# Side-chain substitutions in a minibinder against a Limnohabitans recombinase

The target was a resolvase/invertase-type recombinase catalytic domain-containing protein from unclassified Limnohabitans.

Target sequence: MRVAIYTRESHLKPSNDQLIAMRQVALQSGDSVVATFSDTGDQCLNPRESMTGLESLMKMSEKRTFVKVMVWDISIFGNSLDDLVRLMHSLHSYGVDVLFQNQGMDTSNPEGPTVLKFVDAMTHYQKTLIAAKIRAGQQRALERGVKLGRPTNMNASVRIAIRMLHAKGLGKKKIAKELRVGVGTVTASL

Starting binder sequence: MSEEERREEEDRAALDAQREEILGYYRLIVKSPKIPPEQKEQAREEVREAFADAPERVKEEFEKLS

Computed backbone of the complex, before any changes:
């Protein structure tokens, strides 16, 4: 099977180590790596940095140069959950599948899309719930003359990764270390 | 009905619809023979946490699916 690899600099795993690991997986599966794409910027540090590797990946996917994209971790694919969903819809329309290696999620597996849709629905629900609580809290505070602080939002891609790693049996401390987030963040995501 | 009451009703309706969507996918996950039991248990715990503030009828419906 013709596959591509996408890597992105991450505190979880250096881009070169991601590439080495996924080339080994492709070799073991009998797949041919026909393209590699890379981005160097951590979205948390440089949110405005160009994603030219991801843009090139999407252009080549539209041409069907490969039929599957291998990504080390779902958290590096796009800059938000909304972005991830749009990328996944685009790849699906091109007939290109995605493997998130660290999660063991493959969109060519019938169960993979169901799990991804479940995670997406859970994330959307939490955004709506938080927004509704803010509106209710802000209204009551304004009636008493109290100013509200800004809510803390977590990157949806990191939350998805936390839940997927926990599903694979990793403890909260190890998940926090792997994702370079606080243990409190991991607990809030579970 | 005041504008605030209308907004609250809209929020409740959106949350109810989203809970039903989650339960729909959850049913597919727990019934699938291809999903490992530990992943099914993780999905169950994720829904339980997310529905902590949900109405009791929603929590009861969720627990029946387990």
């Amino acid at each position: 099977m013709r596959v591509a690899i996408y890597t992105r600099e991450s505190h979880l795993k250096p881009s070169n180590d991601q590439l080495i690991a996924m080339r080994q997986v492709a070799l073991q599966s009998g797949d041919s790596v026909v393209a590699t794409f890379s981005d160097t910027g951590d979205q948390c540090l440089n949110p405005r940095e160009s994603m030219t590797g991801l843009e090139s990946l999407m252009k080549m996917s539209e041409k069907r140069t490969f039929v599957k994209v291998m990504v080390w971790d779902i958290s590096i694919f796009g800059n938000s959950l909304d972005d991830l969903v749009r990328l996944m819809h685009s790849l699906h329309s091109y007939g290109v599948d995605v493997l998130f290696q660290n999660q063991g999620m493959d969109t060519s597996n019938p169960e993979g899309p169901t799990v991804l849709k479940f995670v997406d629905a859970m994330t959307h629900y939490q955004k709506t719930l938080i927004a509704a609580k803010i509106r209710a809290g802000q209204q009551r505070a304004l009636e008493r003359g109290v100013k509200l602080g800004r809510p803390t939002n977590m990157n949806a891609s990191v939350r998805i990764a936390i839940r997927m790693l926990h599903a694979k049996g990793l403890g909260k401390k190890k998940i926090a270390k792997e994702l370079r987030v606080g243990v409190g963040t991991v607990t809030a995501s579970l | 009905m005041s504008e605030e009451e209308r907004r609250e009703e809209e929020d409740r309706a959106a949350l109810d619809a989203q809970r039903e969507e989650i339960l729909g996918y959850y049913r597919l996950i727990v019934k699938s023979p291809k999903i490992p039991p530990e992943q099914k248990e993780q999905a169950r715990e994720e829904v339980r946490e997310a529905f902590a503030d949900a109405p009791e009828r929603v929590k009861e419906e969720f627990e029946k699916l387990s």

No experiment underlies these structures or binding outcomes; all are computed predictions.

## 1. A52E+V58L+L65I

Binder A52, in a loop, and V58 and L65, in helix 3, made no lasting target contact. The variant's predicted affinity came out behind that of its parent, the starting design. The replacements also stayed clear of the target, so any effect was probably indirect; binder Q18 lost its hydrogen bond to target H124.

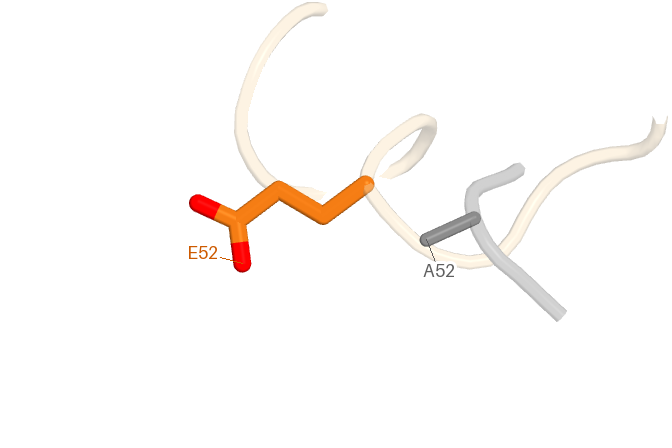
A52E, with the old side chain gray and the new orange; target residues, blue in other close-ups, are too distant to appear. Each close-up shows one of several predicted models, with close polar atoms joined by dashes; some don't hold up in repeat predictions, and the text doesn't count them.

## 2. D53Y+A54V

Binder loop residue D53 formed a salt bridge with target K133, while A54 had no partner. Modelled binding was diminished. The pose shifted, Y53 found no contact and V54 only grazed target Y125, suggesting that nothing compensated for the lost charge pair.

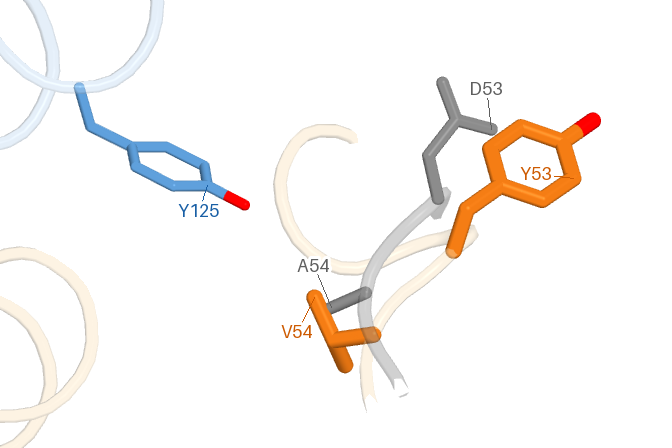
D53Y+A54V near target Y125, with the parent superimposed on the new pose.

## 3. Q42L+E46R

In binder helix 2, Q42 was free and E46 brushed target F118 and M122. The substitutions left predicted affinity about as it was and were not kept. L42 lay against target Q103 and G104, and R46 hydrogen-bonded to the backbone of target N102. Binder K34 parted from target E111, possibly offsetting these gains.

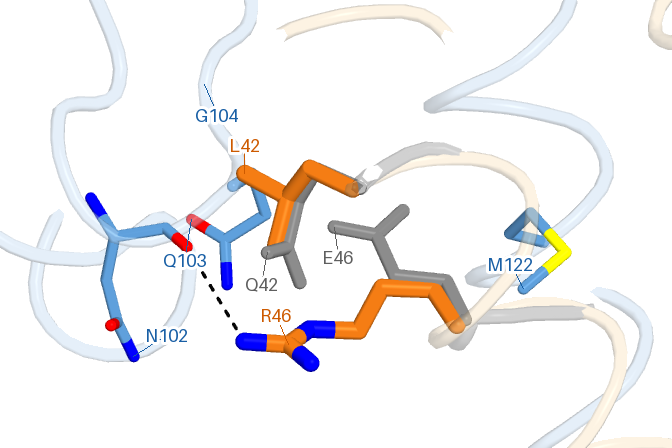
Q42L+E46R with target N102, Q103, G104 and M122, the parent superimposed on the new pose.

## 4. R19Y+I29T

In binder helix 1, R19 hydrogen-bonded to target Y125, and I29 rested against target V115 and F118. Computed affinity fell far behind the parent's. No reliable pose emerged; polar threonine may have suited the hydrophobic patch poorly, although the two substitutions could not be separated.

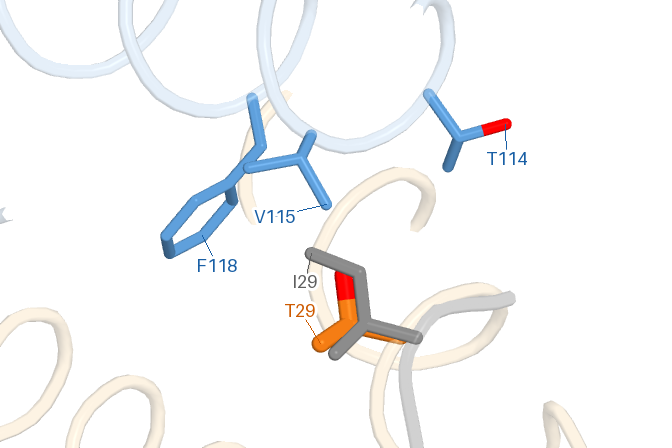
I29T, placed on the parent's pose, beside target T114, V115 and F118.

## 5. L15F+A43F

Binder L15, in helix 1, nestled among target Y125, T128 and L129, while A43, in helix 2, met target F118. Predicted binding was greatly diminished. The binder could not be placed with confidence, perhaps because one or both rings crowded sites fitted to smaller residues.

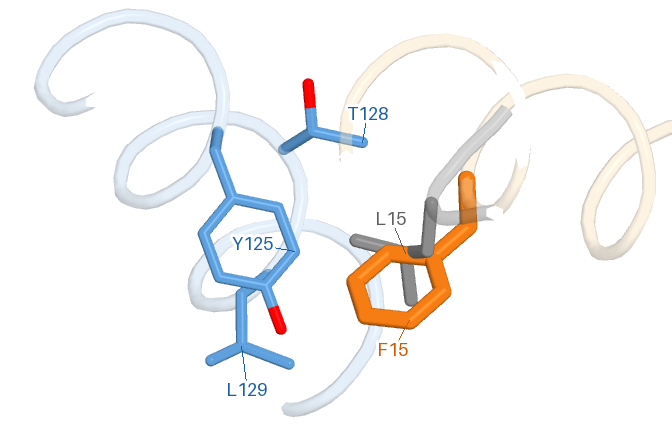
L15F, placed on the parent's pose, among target Y125, T128 and L129.

## 6. Y25D+E38A+E46A

Binder Y25, in helix 1, covered target K117, F118 and A121. In helix 2, E38 was free and E46 skimmed target F118 and M122. These changes left expected affinity essentially unaltered, and the parent was retained. D25 still touched target F118 and formed a salt bridge with K117, plausibly compensating for the missing ring. Neither alanine made substantial contact.

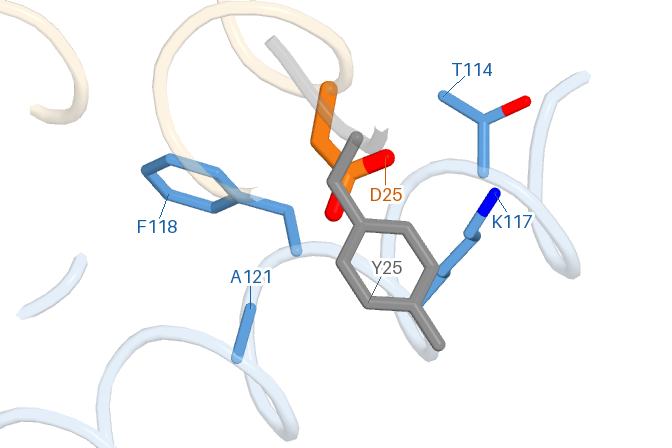
Y25D with target T114, K117, F118 and A121.

## 7. I35N+E49D

Binder loop residue I35 leaned on target E111, while E49, in helix 2, had no stable partner. Predicted affinity came out far behind the parent's. No dependable pose was obtained, so the loss of a hydrophobic loop side chain remained only a possible cause.

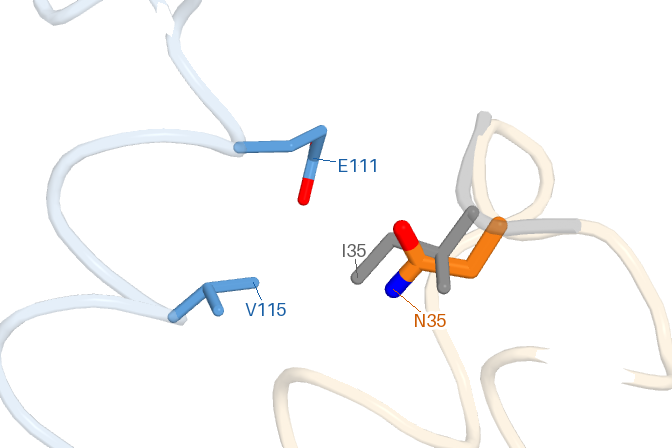
I35N, placed on the parent's pose, near target E111 and V115.

## 8. L15P+Q18G+E46R

In binder helix 1, L15 contacted target Y125, T128 and L129, and Q18 hydrogen-bonded to target H124 and T128. E46, in helix 2, grazed target F118 and M122. Modelled binding was sharply reduced, and the pose was uncertain. Since variant 3 tolerated E46R, the likelier cause was proline and glycine removing contacts and loosening the helix.

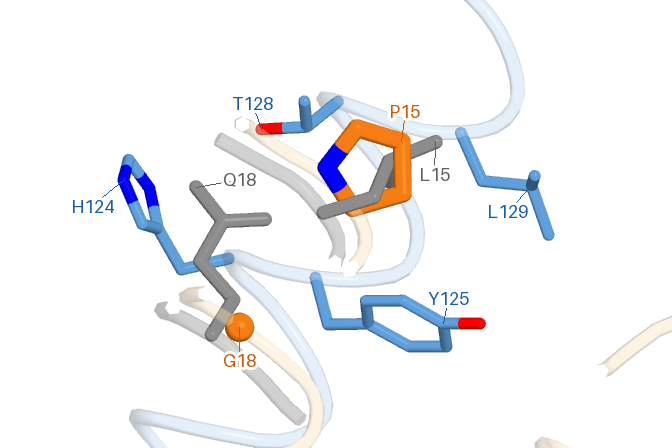
L15P+Q18G, placed on the parent's pose, facing target H124, Y125, T128 and L129.

## 9. Q18K+Q39L+E46L

Binder Q18 hydrogen-bonded to target H124 and T128. In helix 2, Q39 scarcely reached target V115, and E46 only skimmed target F118 and M122. The substitutions improved predicted affinity, and this variant became the parent.

In a shifted pose, L39 met target I74 and L81, L46 met target I160, and K18 lay along target H124 and Y125. Binder K34 left target E111 to hydrogen-bond with N102 and Q103. Replacing marginal polar contacts with hydrophobic packing probably helped, although no substitution was tested alone.

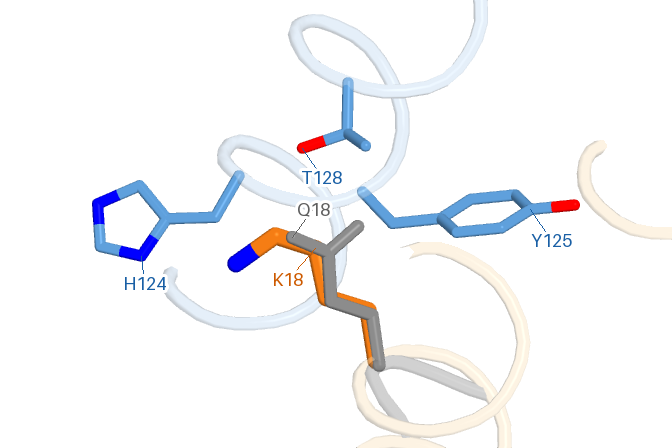
Q18K with target H124, Y125 and T128, the previous parent superimposed on the new pose.

## 10. L39W+V47I

In binder helix 2, L39 touched target I74 and L81, and V47 touched target F118. Computed affinity trailed the new parent's. I47 kept its partner, while W39 exchanged target L81 for Q103, M105 and V115. The bulky indole may have displaced binder K34, whose hydrogen bonds to the target disappeared.

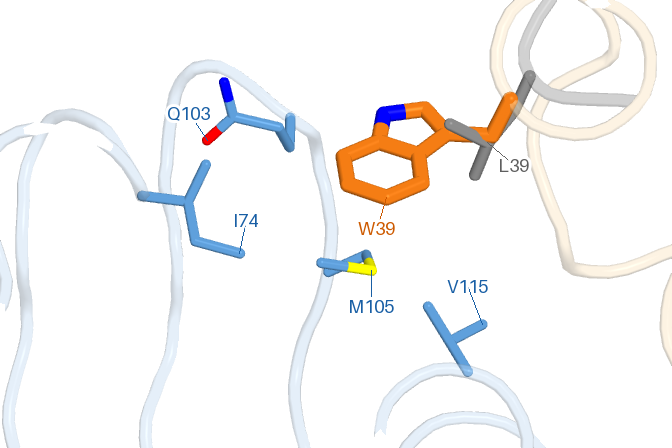
L39W with target I74, Q103, M105 and V115, the parent superimposed on the new pose.

## 11. L15S+E38L

Binder L15 sat against target Y125, T128 and L129, whereas E38 made no persistent contact. Predicted binding was diminished. S15 hardly reached target Y125 and L129, and L38 remained free, suggesting that serine was too small and polar to replace leucine's packing.

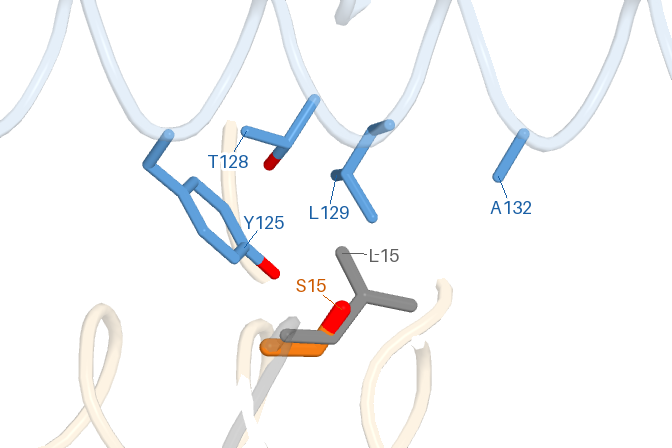
L15S with target Y125, T128, L129 and A132.

## 12. E4L+R7E+R19Y

In binder helix 1, E4 was free, R7 lay against the like-charged target R135, and R19 hydrogen-bonded to target Y125. The combination weakened expected affinity. Neither L4 nor E7 engaged the target, so charge reversal yielded no salt bridge. Y19 touched target Y125 without arginine's hydrogen bond, a plausible part of the cost.

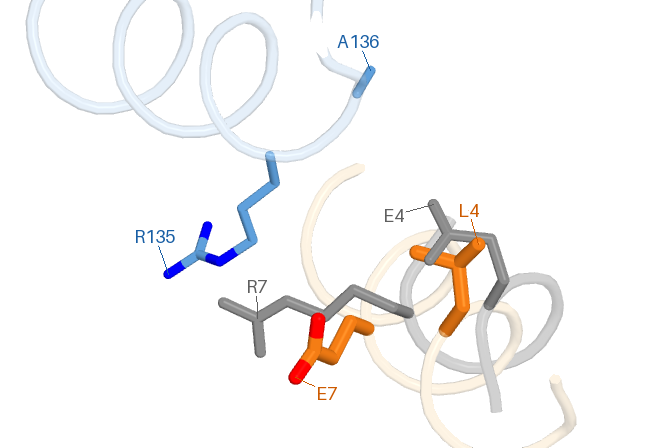
E4L+R7E near target R135 and A136.

## 13. R7D+A50V+F51W

Binder R7 adjoined target R135. At the end of helix 2, A50 met target M122 and Y125, and F51 also met Y125. Modelled affinity came out far behind the parent's. D7 lost contact, V50 additionally reached target Q126, and W51 stayed on target Y125. Extra bulk may have disturbed the helix's close approach.

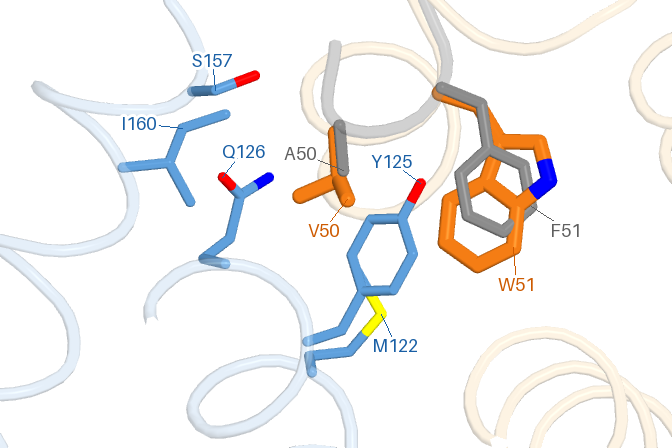
A50V+F51W with target M122, Y125, Q126, S157 and I160.

## 14. R19D+E49D+F51L

Binder R19 and F51 both engaged target Y125, and E49 touched target A156. Predicted binding was greatly diminished. No trustworthy pose remained; shortening two side chains around target Y125 may have contributed, as may E49D.

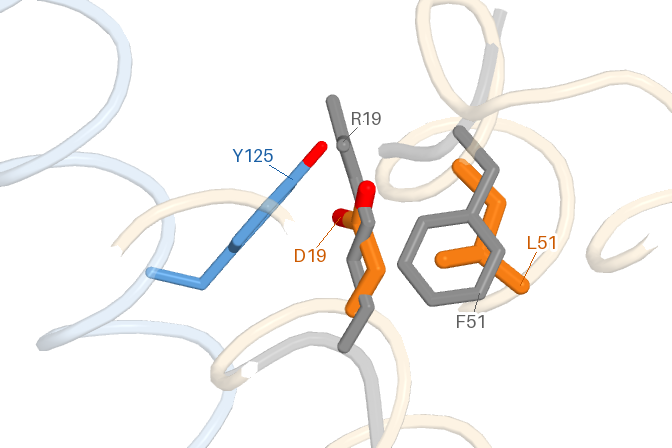
R19D+F51L, placed on the parent's pose, around target Y125.

## 15. A17P+I22V

In binder helix 1, A17 had no target partner, and I22 contacted target A121, M122 and Y125. The pair improved computed affinity and was carried forward. P17 remained free, and V22 kept only target A121 and M122. The contacts did not explain the gain, and proline ordinarily strains a helix.

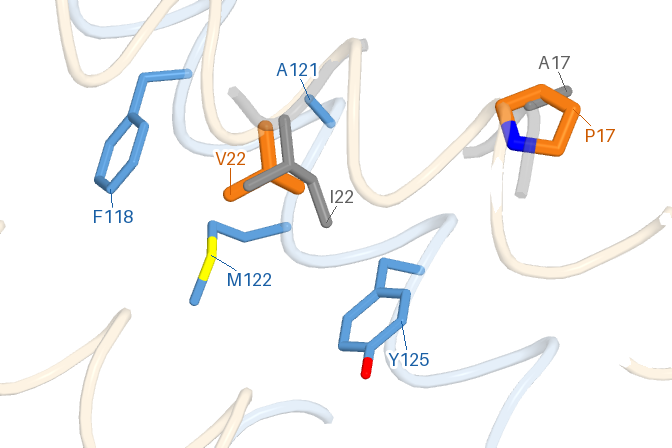
A17P+I22V with target F118, A121, M122 and Y125.

## 16. L28V+A50K

Binder L28, in helix 1, touched target T114, and A50 faced target M122 and Y125. Predicted affinity fell far short of the new parent's. V28 kept its partner, but K50 traded target Y125 for Q126. Binder R19 lost its hydrogen bond, and E49 its salt bridge to target R159, suggesting that the long lysine disrupted nearby interactions.

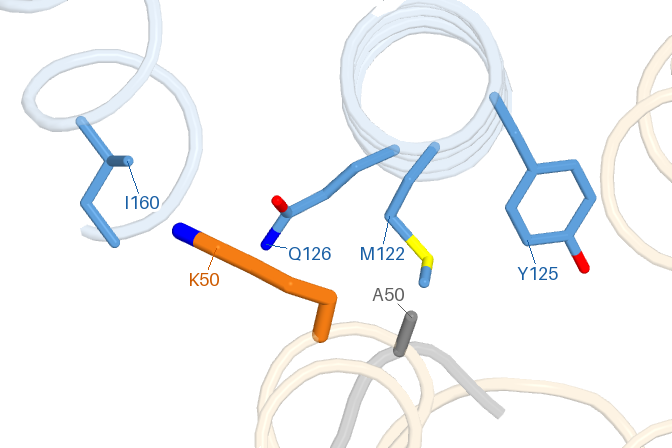
A50K with target M122, Y125, Q126 and I160.

## 17. Y25F+K34Y+E49F

Binder Y25 covered target K117, F118 and A121, loop residue K34 hydrogen-bonded to target N102 and Q103, and E49 paired with target R159. Modelled binding was severely reduced, leaving no credible pose. Position 25 had tolerated aspartate in an earlier parent, so lost polar interactions at 34 or 49 seemed the likelier cause.

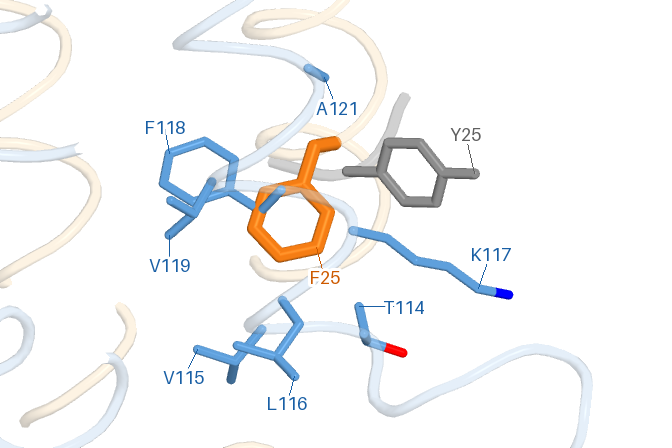
Y25F, placed on the parent's pose, beside target T114 through V119 and A121.

## 18. L28K+A50G

Binder L28 rested on target T114, and A50 on target M122 and Y125. The substitutions improved predicted affinity and were kept. K28 preserved its contact, and the G50 backbone hydrogen-bonded to target Q126. Binder L46 gained target F118 and M122, and binder V47 also reached M122. Removing the methyl group may have let helix 2 settle closer, though L28K could have contributed.

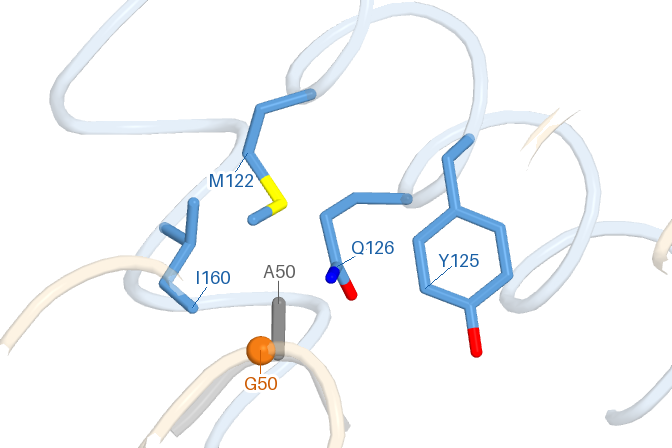
A50G with target M122, Y125, Q126 and I160.

## The final design and the target's preferences

Variant 18 was the best design overall. It carried A17P+Q18K+I22V+L28K+Q39L+E46L+A50G and was predicted to bind far better than the start.

Final binder sequence: MSEEERREEEDRAALDPKREEVLGYYRKIVKSPKIPPELKEQARELVREGFADAPERVKEEFEKLS

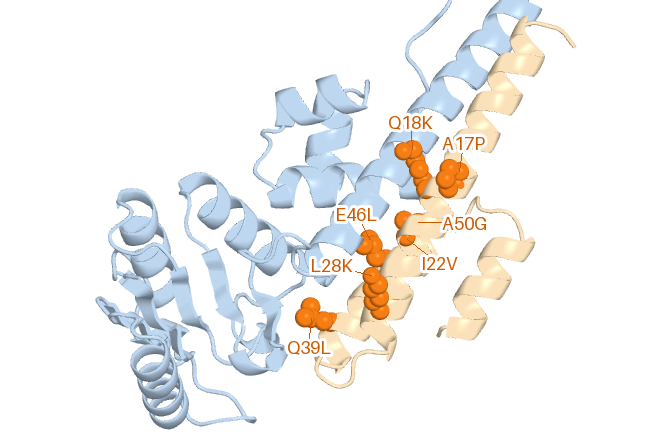
The final complex, with the target pale blue, the binder pale orange and side chains differing from the start as orange spheres.

Because substitutions always came in groups, preferences at single positions remained inferences. The predictions favored a hydrophobic face of moderately sized side chains: binder L15 against target Y125, T128 and L129; V22 against target A121 and M122; and L39 against target I74 and L81. Binder I29, A43, L46 and V47 gathered around target F118, with L46 also reaching target I160. At binder position 50, the smallest residue fared best.

Around this face, the predictions favored retaining polar pairs: binder R19 with target Y125, K34 with target N102 and Q103, E49 with target R159, and D53 with target K133. They disfavored variants that removed these residues, replaced binder L15, made positions 29 or 35 polar, or added bulk beyond leucine at 39 or alanine at 43 and 50.